Student: This site on a bacterial SRPBCC family protein mixes charged strands with loops rich in aromatic rings and prolines. How can one antibody Fv satisfy both kinds of chemistry?

Target: MRIEFSEFIPLPAEDVFAYFRTPADWVRLYGFAGHSEDRGAGWYAVPLQRFPFPLVAKNTALELPRLAHWEFRGFWRGCGEVRITERPGGVQLEGYEEITARWLPGLSWLLARLFMEREFRRIWALGCRRLRRQAGEAVA

Starting design: VH: EVQLVQSGAEVKKPGESLRISCKGSGYTFTSDSTTWVRQMPGKGLEWMGRIFLDSSHTNYSPSFQGHVTISADKSISTAYLQWSSLKASDTAMYYCARVDEEIFDILDYWGQGTLVTVSS VL: DIQMTQSPSSLSASVGDRVTITCRASQSIGSFLNWYQQKPGKAPKLLIYAASILQSGVPSRFSGSGSGTDFTLTISSLQPEDFATYYCQQNVLGPPKTFGQGTKVEIK

Co-folded model of the target and the binder:
């Protein structure tokens, strides 16, 4: 499945990109309880709140402070990317995730795909709300 | 088929060094990790640590940090557990197990065990 | 470190009995819990991962449930080959991946 997003964030590019320098930084953005695990060679296991299967990810391209591209291995397969474009008053944060899971017990492939898509859209929405909250705190 | 074959039983004296081995076959050794588990006589299982074979990165239980060394030789698909100075309390069965990183950090295949006896 | 406490430490049961083993974590571990079976003189064998998912080849009489801190392994109808010691293991990211102390299931 593929999920795309585009959001204006009234923060400096460096402040937004701080959450994407490594996959370990995603935990701070999404607010998940738990810790990431360094697996070496740039690989990190990142916990998910509603799945017992971590995201195992590595950044495969990094252009500071405007682009990060990553790939997944393990239960979750695929890749993702964020791009930051500076604009007056903040940045445009754009990106996508292309994600599949190996197999989900008790669900048809179609229902499993829809559940995964809804959950990853929810995770992204959580991240955007937290960035906007951070921006509101800086203005106040 | 996945197999983990461990080195044979060892009888040692306190203060001696020891390295035991775990050779994997039937899978891509470097795409997984290898875990070591201790079982003292008549006791339960204790997670000691693991090595991620593609990076050689190790994680240790705090109880074993500094007491053992976990390493690997990727060219011969072999992981190692090593002591620089054995103690009588190191008398135990030691298992290696494969960690399936692609599904979940589970110990899905186990070696047969290596009995280490440390006595004066 | 997360402590795992199994209950009971041993039990006696007859073939055909329903057996329930519990495991409690000292803090929430979500669903990051595995169950293993070990027979005397043998290496452990994975039964259940992610609290409730049966490993391939494991009989359907085994089931797992729970999340957070309280977990249960159930054998719906005990068979002769099920007399063994059972271990839970928390598998939260980061070391150590702590085991429970074990539950020995013996013939009555």
């Amino acid at each position: 499945m593929r999920i795309e997003f585009s959001e204006f964030i009234p923060l400096p590019a460096e402040d937004v990109f701080a959450y994407f320098r490594t996959p370990a930084d995603w935990v701070r953005l999404y607010g998940f309880a738990g810790h990431s695990e360094d697996r070496g060679a740039g690989w990190y296991a990142v916990p998910l709140q509603r799945f017992p299967f971590p995201l195992v990810a590595k950044n495969t391209a990094l252009e500071l402070p405007r682009l990060a591209h990553w790939e997944f291995r393990g239960f979750w397969r695929g890749c993702g990317e964020v791009r930051i474009t500076e604009r007056p008053g903040g940045v445009q944060l754009e990106g996508y995730e292309e994600i599949t899971a190996r197999w989900l017990p008790g669900l048809s492939w179609l229902l499993a795909r829809l559940f995964m898509e809804r959950e990853f859209r929810r995770i992204w929405a959580l991240g955007c709300r937290r960035l906007r909250r951070q921006a509101g705190e800086a203005v106040a | 088929e996945v197999q983990l074959v461990q080195s044979g039983a060892e009888v040692k004296k306190p203060g001696e060094s020891l390295r035991i081995s775990c050779k994997g076959s039937g899978y891509t050794f470097t795409s997984d990790s290898t875990t070591w588990v201790r079982q003292m006589p008549g006791k339960g299982l204790e997670w000691m640590g693991r090595i991620f074979l593609d990076s050689s990165h190790t994680n240790y239980s705090p109880s074993f940090q500094g007491h053992v060394t976990i390493s690997a030789d990727k060219s011969i698909s072999t992981a190692y557990l090593q002591w620089s100075s054995l103690k009588a309390s190191d008398t135990a069965m030691y298992y290696c197990a494969r960690v399936d990183e692609e599904i979940f950090d589970i110990l899905d295949y186990w070696g047969q065990g290596t009995l280490v006896t440390v006595s004066s | 470190d997360i402590q795992m406490t199994q209950s009971p430490s041993s039990l006696s049961a007859s073939v055909g009995d329903r057996v329930t083993i519990t495991c409690r974590a000292s803090q929430s571990i979500g669903s990051f819990l595995n169950w293993y079976q070990q027979k005397p003189g043998k290496a452990p064998k994975l039964l259940i991962y992610a609290a409730s998912i049966l490993q391939s080849g494991v009989p359907s009489r085994f089931s797992g449930s729970g999340s957070g801190t309280d977990f249960t392994l159930t054998i719906s109808s005990l068979q002769p080959e099920d007399f063994a010691t059972y271990y839970c293991q928390q598998n939260v990211l980061g070391p150590p991946k702590t085991f429970g102390q074990g539950t020995k299931v013996e013939i009555k």

Tutor: We can compare variants, numbering each chain sequentially. All structures and binding effects are computed estimates that experiments would have to confirm.

Student: VH Ser55 hydrogen-bonds to the target's Arg39 backbone and touches its Gly40, while VL Ala50 rests on target Pro52. Should I expect VH S55G with VL A50L to boost binding?

Tutor: No, expect a large decline, so the starting design stays. No reliable pose emerges, so contacts cannot explain the loss or single out either mutation.

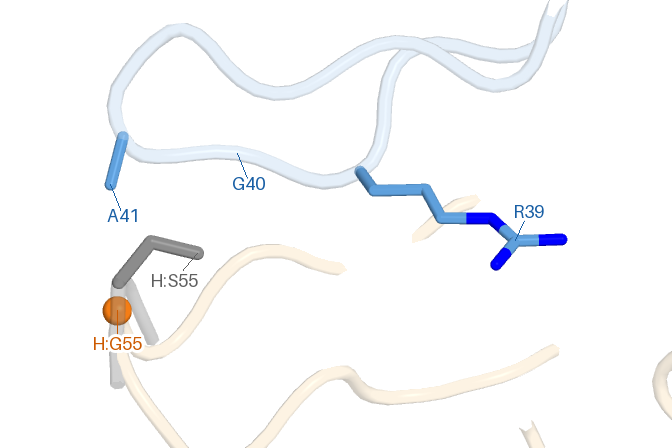
VH S55G beside target Arg39, Gly40 and Ala41, with the old side chain gray, the new one orange and target residues blue. Dashes in these pictures mark polar contacts in a single prediction; a bond that most other predictions lack is treated as absent in the text.

Student: VL Ser31 grazes target Pro52, and VL Phe32 lies against it. What affinity change is expected for VL S31L with F32Y?

Tutor: A large predicted increase, making this the best design so far. VL Leu31 meets target Pro52. VL Tyr32 contacts target Phe32, Pro47 and Phe51 through Pro54, and hydrogen-bonds to the target's Leu48 and Phe51 backbone. Its hydroxyl plausibly anchors the ring in this loop, though either mutation could contribute.

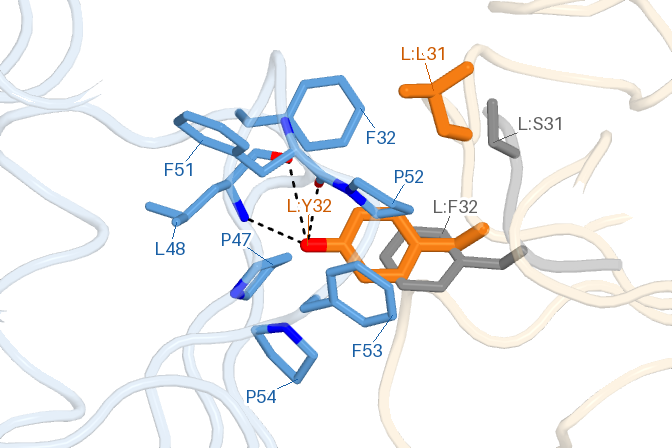
VL F32Y and S31L with target Leu48, Phe51 and Pro52.

Student: VH Ser31 hydrogen-bonds to target Arg73. Does VH S31H, with VL Y32V replacing that loop-binding tyrosine, strengthen the hold?

Tutor: No, predicted binding stays roughly where it was, and neither is kept. VH His31 has no stable contact, and VL Val32 reaches only target Pro52. New contacts, including VH Phe104 against that proline, may compensate, so the tyrosine is apparently not indispensable.

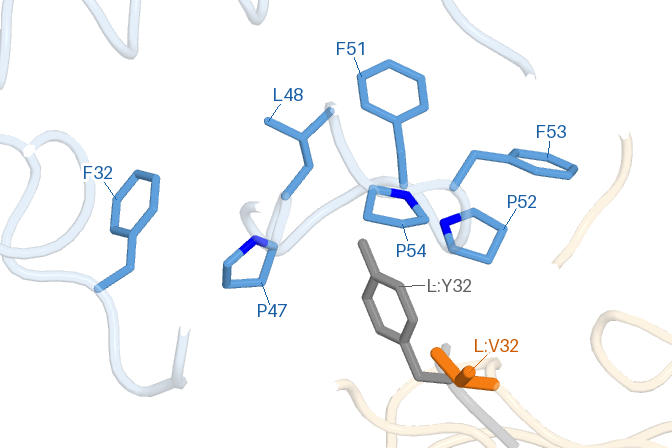
VL Y32V with target Phe51, Pro52 and Phe53.

Student: Would VL L31Y with Y32E, changing both neighbors on target Pro52, be preferred over the best design so far?

Tutor: No, the existing design is predicted to bind far better. The variant has no trustworthy pose. Burying glutamate against a nonpolar loop could be costly, but that is conjecture.

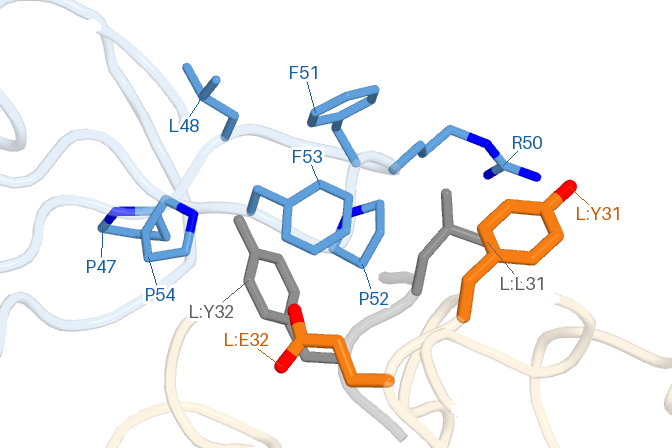
VL Y32E and L31Y with target Arg50, Phe51 and Pro52.

Student: VH Arg50 forms a salt bridge with target Glu37. VL Ile29 and Tyr49 brush target Phe32 and Trp103 respectively, and VL Leu31 touches target Pro52. Does combining VH R50T with VL I29R, L31F and Y49H give tighter binding?

Tutor: No, modelled binding is essentially unchanged, so none is kept. The salt bridge disappears, while VL Phe31 lies against target Arg50 and Pro52, perhaps offsetting it.

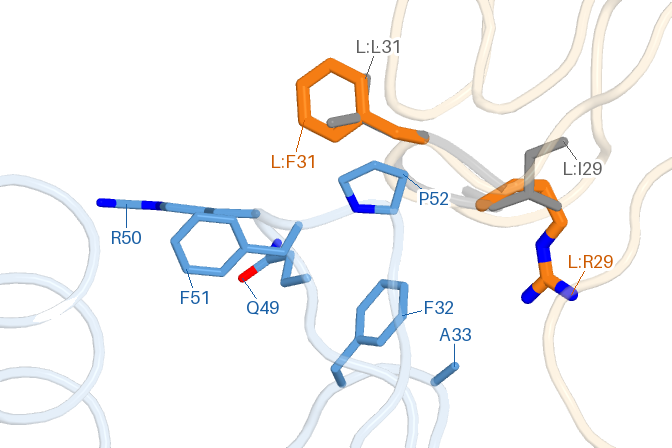
VL L31F and I29R with target Phe32, Arg50 and Pro52.

Student: VH Phe52 leans on target Arg39, and VL Ala50 on target Pro52. Which way does VH F52T with VL A50F shift affinity?

Tutor: Downward; affinity is predicted to drop. VL Phe50 adds contact with target Phe51, but VH Thr52 scarcely reaches target Arg39. The pose shifts, and VL Tyr32 loses one backbone hydrogen bond. Either the missing ring or the added bulk could be responsible.

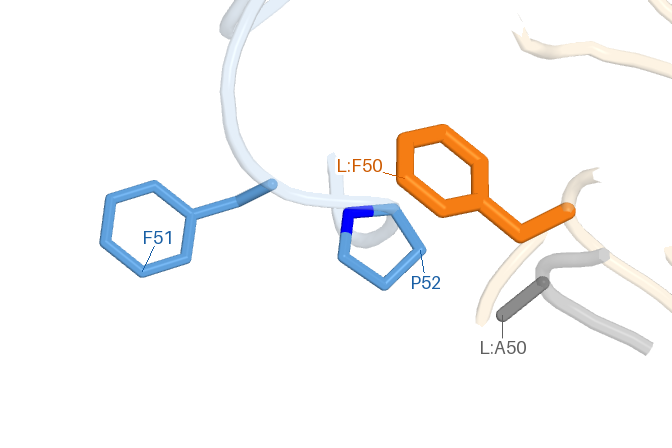
VL A50F with target Phe51 and Pro52.

Student: VL Ile29 still skims target Phe32, and VL Tyr32 grips the target's Pro52 loop. Should I expect a boost from VL I29N with Y32M?

Tutor: No, expect a decline. VL Asn29 makes no lasting contact, and VL Met32 touches only target Pro52. Valine gives up the same tyrosine contacts without a net penalty, so their loss is an incomplete explanation.

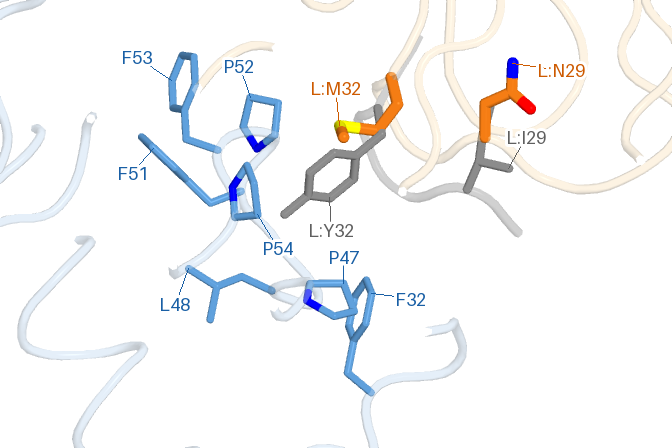
VL Y32M and I29N with target Phe32, Phe51 and Pro52.

Student: VL Leu93 now rests on target His35, and VL Gly94 grazes target Glu37. What change is expected for VL L93P with G94E?

Tutor: An increase in predicted affinity, and both join the best design so far. VL Pro93 fits against target Ser36, Ala45, Pro47 and Pro54, while VL Glu94 hydrogen-bonds to target His35, including backbone to backbone. Proline may stiffen the loop in a shape suited to those bonds, but the two effects are not separated.

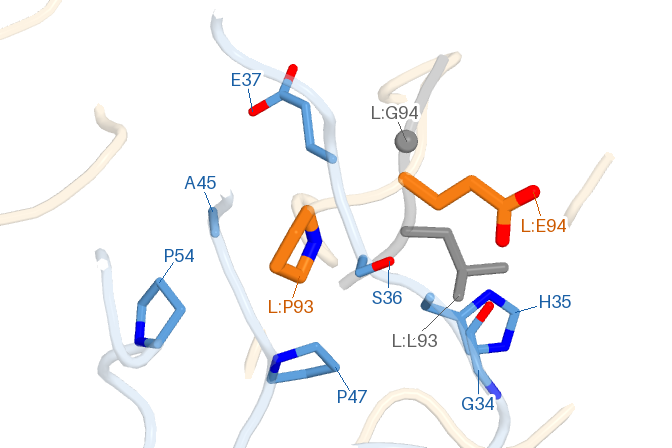
VL L93P and G94E with target His35, Ala45, Pro47 and Pro54.

Student: VH Asn59 hydrogen-bonds to the target's Glu37 and Asp38 backbone. Does VH N59G, with VL P93L removing that nestled proline, strengthen binding?

Tutor: No, predicted binding gets much weaker. VH Gly59 loses both bonds, though VL Leu93 still covers target Ala45, Pro47 and Pro54. The missing bonds, greater loop flexibility or both may matter.

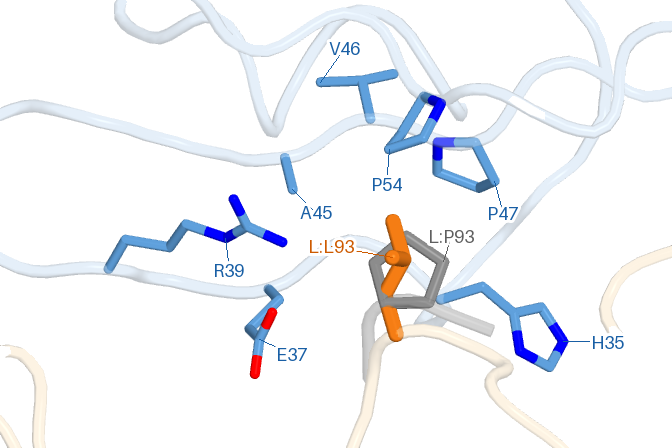
VL P93L with target Ala45, Val46, Pro47 and Pro54.

Student: VH His57 lies along target Asp38 through Gly40, bonding to that aspartate's backbone. Would VH H57E be preferred, together with VL P93S at the same proline?

Tutor: No, the best design so far is predicted to bind far better. VH Glu57 puts negative charge near target Asp38, and VL Ser93 hardly reaches the target. Repulsion and lost packing are both plausible causes.

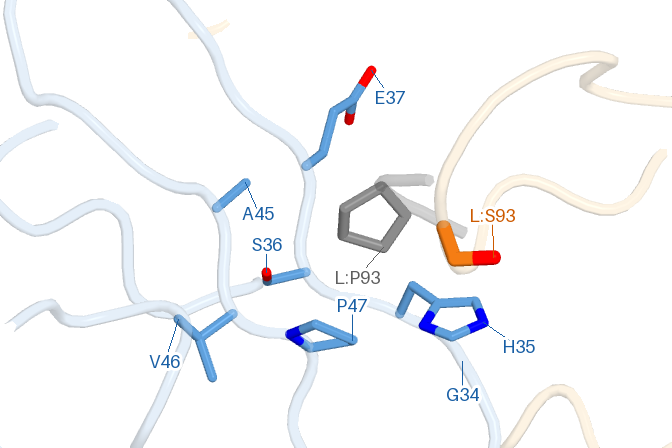
VL P93S with target His35, Glu37, Ala45 and Pro47.

Student: VH Asp105 sits near the similarly charged target Glu37. Does VH D105M, with H57D replacing that strand-binding histidine, give tighter binding?

Tutor: No, computed binding is weaker. VH Met105 removes the charge conflict, but VH Asp57 lacks the backbone bond, and VH Asp54 loses its salt bridge to target Arg73. Both acidic replacements suggest histidine suits this spot better, although neither comes alone.

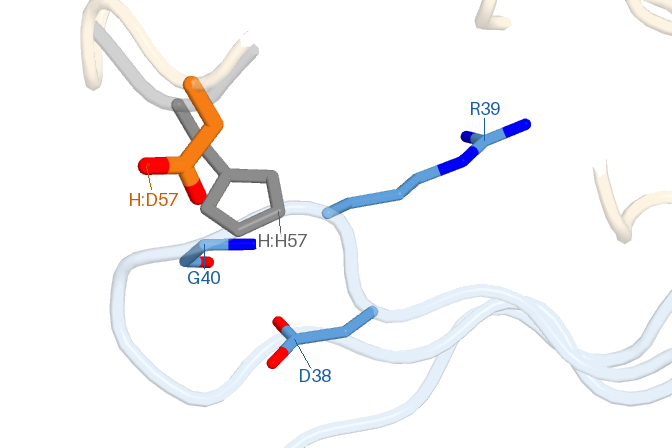
VH H57D with target Asp38, Arg39 and Gly40.

Student: VH Thr28 has no stable target contact, and VL Gly30 brushes target Phe32 and Gln49. Which way does VH T28K with VL G30S move affinity?

Tutor: Neither direction; predicted affinity is about level, so neither is kept. VL Ser30 meets target Phe32 and bonds to the target's Gln49 backbone, while VH Lys28 stays unengaged. The added contacts bring no evident benefit.

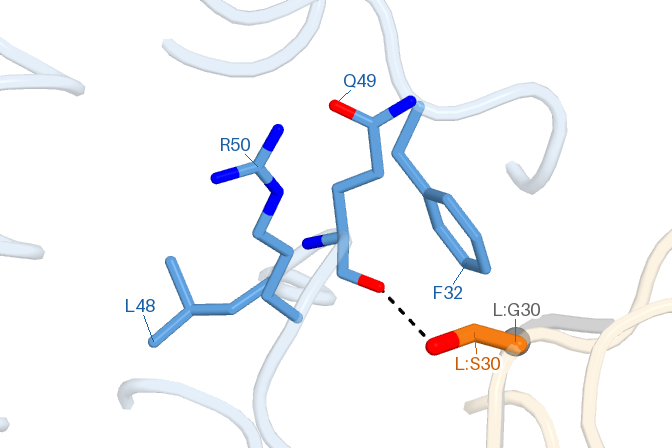
VL G30S with target Phe32 and Gln49.

Student: VH Ile103 only skims target Phe53, Phe75 and Arg102. Should I expect a boost from VH I103S, again with VL G30S?

Tutor: No, expect no change, and the pair is set aside. VL Ser30 repeats its contacts, and VH Ser103 hydrogen-bonds to target Arg102. VH Glu102 loses its salt bridge to that arginine, possibly an even trade.

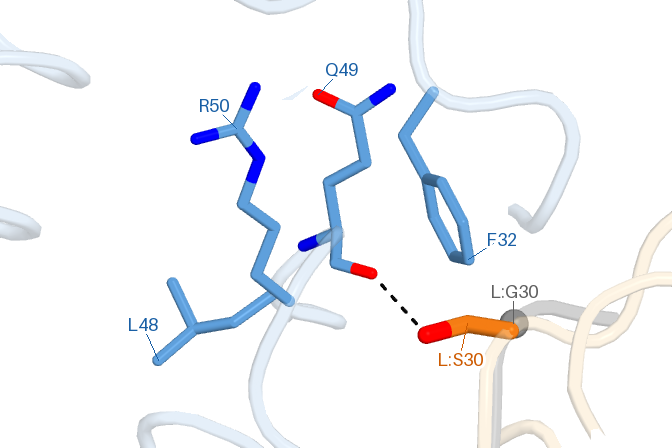
VL G30S with target Phe32, Leu48, Gln49 and Arg50.

Student: VH Leu53 and Leu107 lack stable target contacts, VH Ile103 remains loosely engaged, and VL Leu31 touches target Pro52. What is expected from VH L53I, I103S and L107M with VL L31S?

Tutor: An increase in predicted affinity, so all four are kept. VH Ser103 bonds to target Arg102 and pairs backbones with target Phe75. VL Ser31 still meets target Pro52, while VH Ile53 and Met107 stay unengaged. The smaller residue at VH 103 may let its loop settle closer, but I103S also appears in a neutral variant, so it cannot take sole credit.

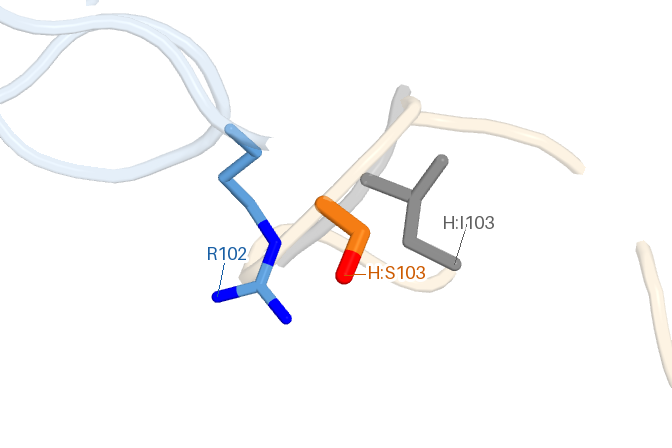
VH I103S with target Arg102.

Student: Which design comes out best overall?

Tutor: This one, predicted to bind far better than the start. It carries VH L53I, I103S and L107M, and VL F32Y, L93P and G94E.

Final design: VH: EVQLVQSGAEVKKPGESLRISCKGSGYTFTSDSTTWVRQMPGKGLEWMGRIFIDSSHTNYSPSFQGHVTISADKSISTAYLQWSSLKASDTAMYYCARVDEESFDIMDYWGQGTLVTVSS VL: DIQMTQSPSSLSASVGDRVTITCRASQSIGSYLNWYQQKPGKAPKLLIYAASILQSGVPSRFSGSGSGTDFTLTISSLQPEDFATYYCQQNVPEPPKTFGQGTKVEIK

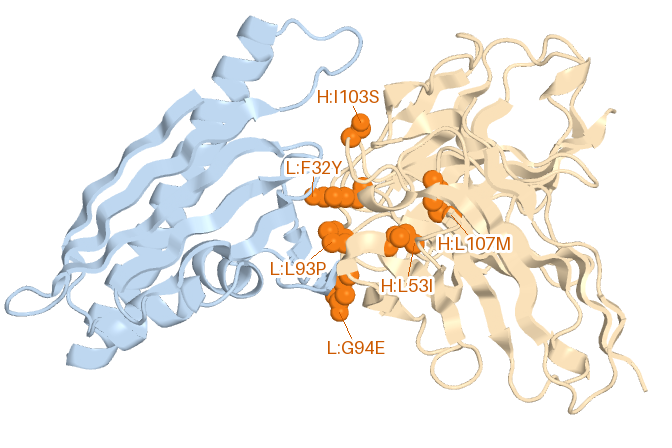
The final complex, with the target pale blue, the binder pale orange and side chains that differ from the start as orange spheres.

Student: So what does this target want from a binder?

Tutor: Since the mutations come in groups, individual preferences are inferences. At the target's Pro52 loop, the predictions favor tyrosine at VL 32, combining ring packing with backbone hydrogen bonds, and a small residue at VL 50; VL 31 is tolerant. They favor VL Pro93 on the target's Ala45 and Pro47 patch, with VL Glu94 bonding to target His35.

Along target Glu37 through Gly40, they favor an aromatic VH Phe52 and hydrogen bonds from VH Ser55, His57 and Asn59. Acidic VH Asp54, Glu101 and Asp105 complement target Arg39 and Arg73, while small, polar VH Ser103 and aromatic VH Phe104 meet target Phe75.

They disfavor variants with acids at VH 57 or VL 32, glycine at VH 55 or 59, bulk at VL 50, or loss of VL Pro93.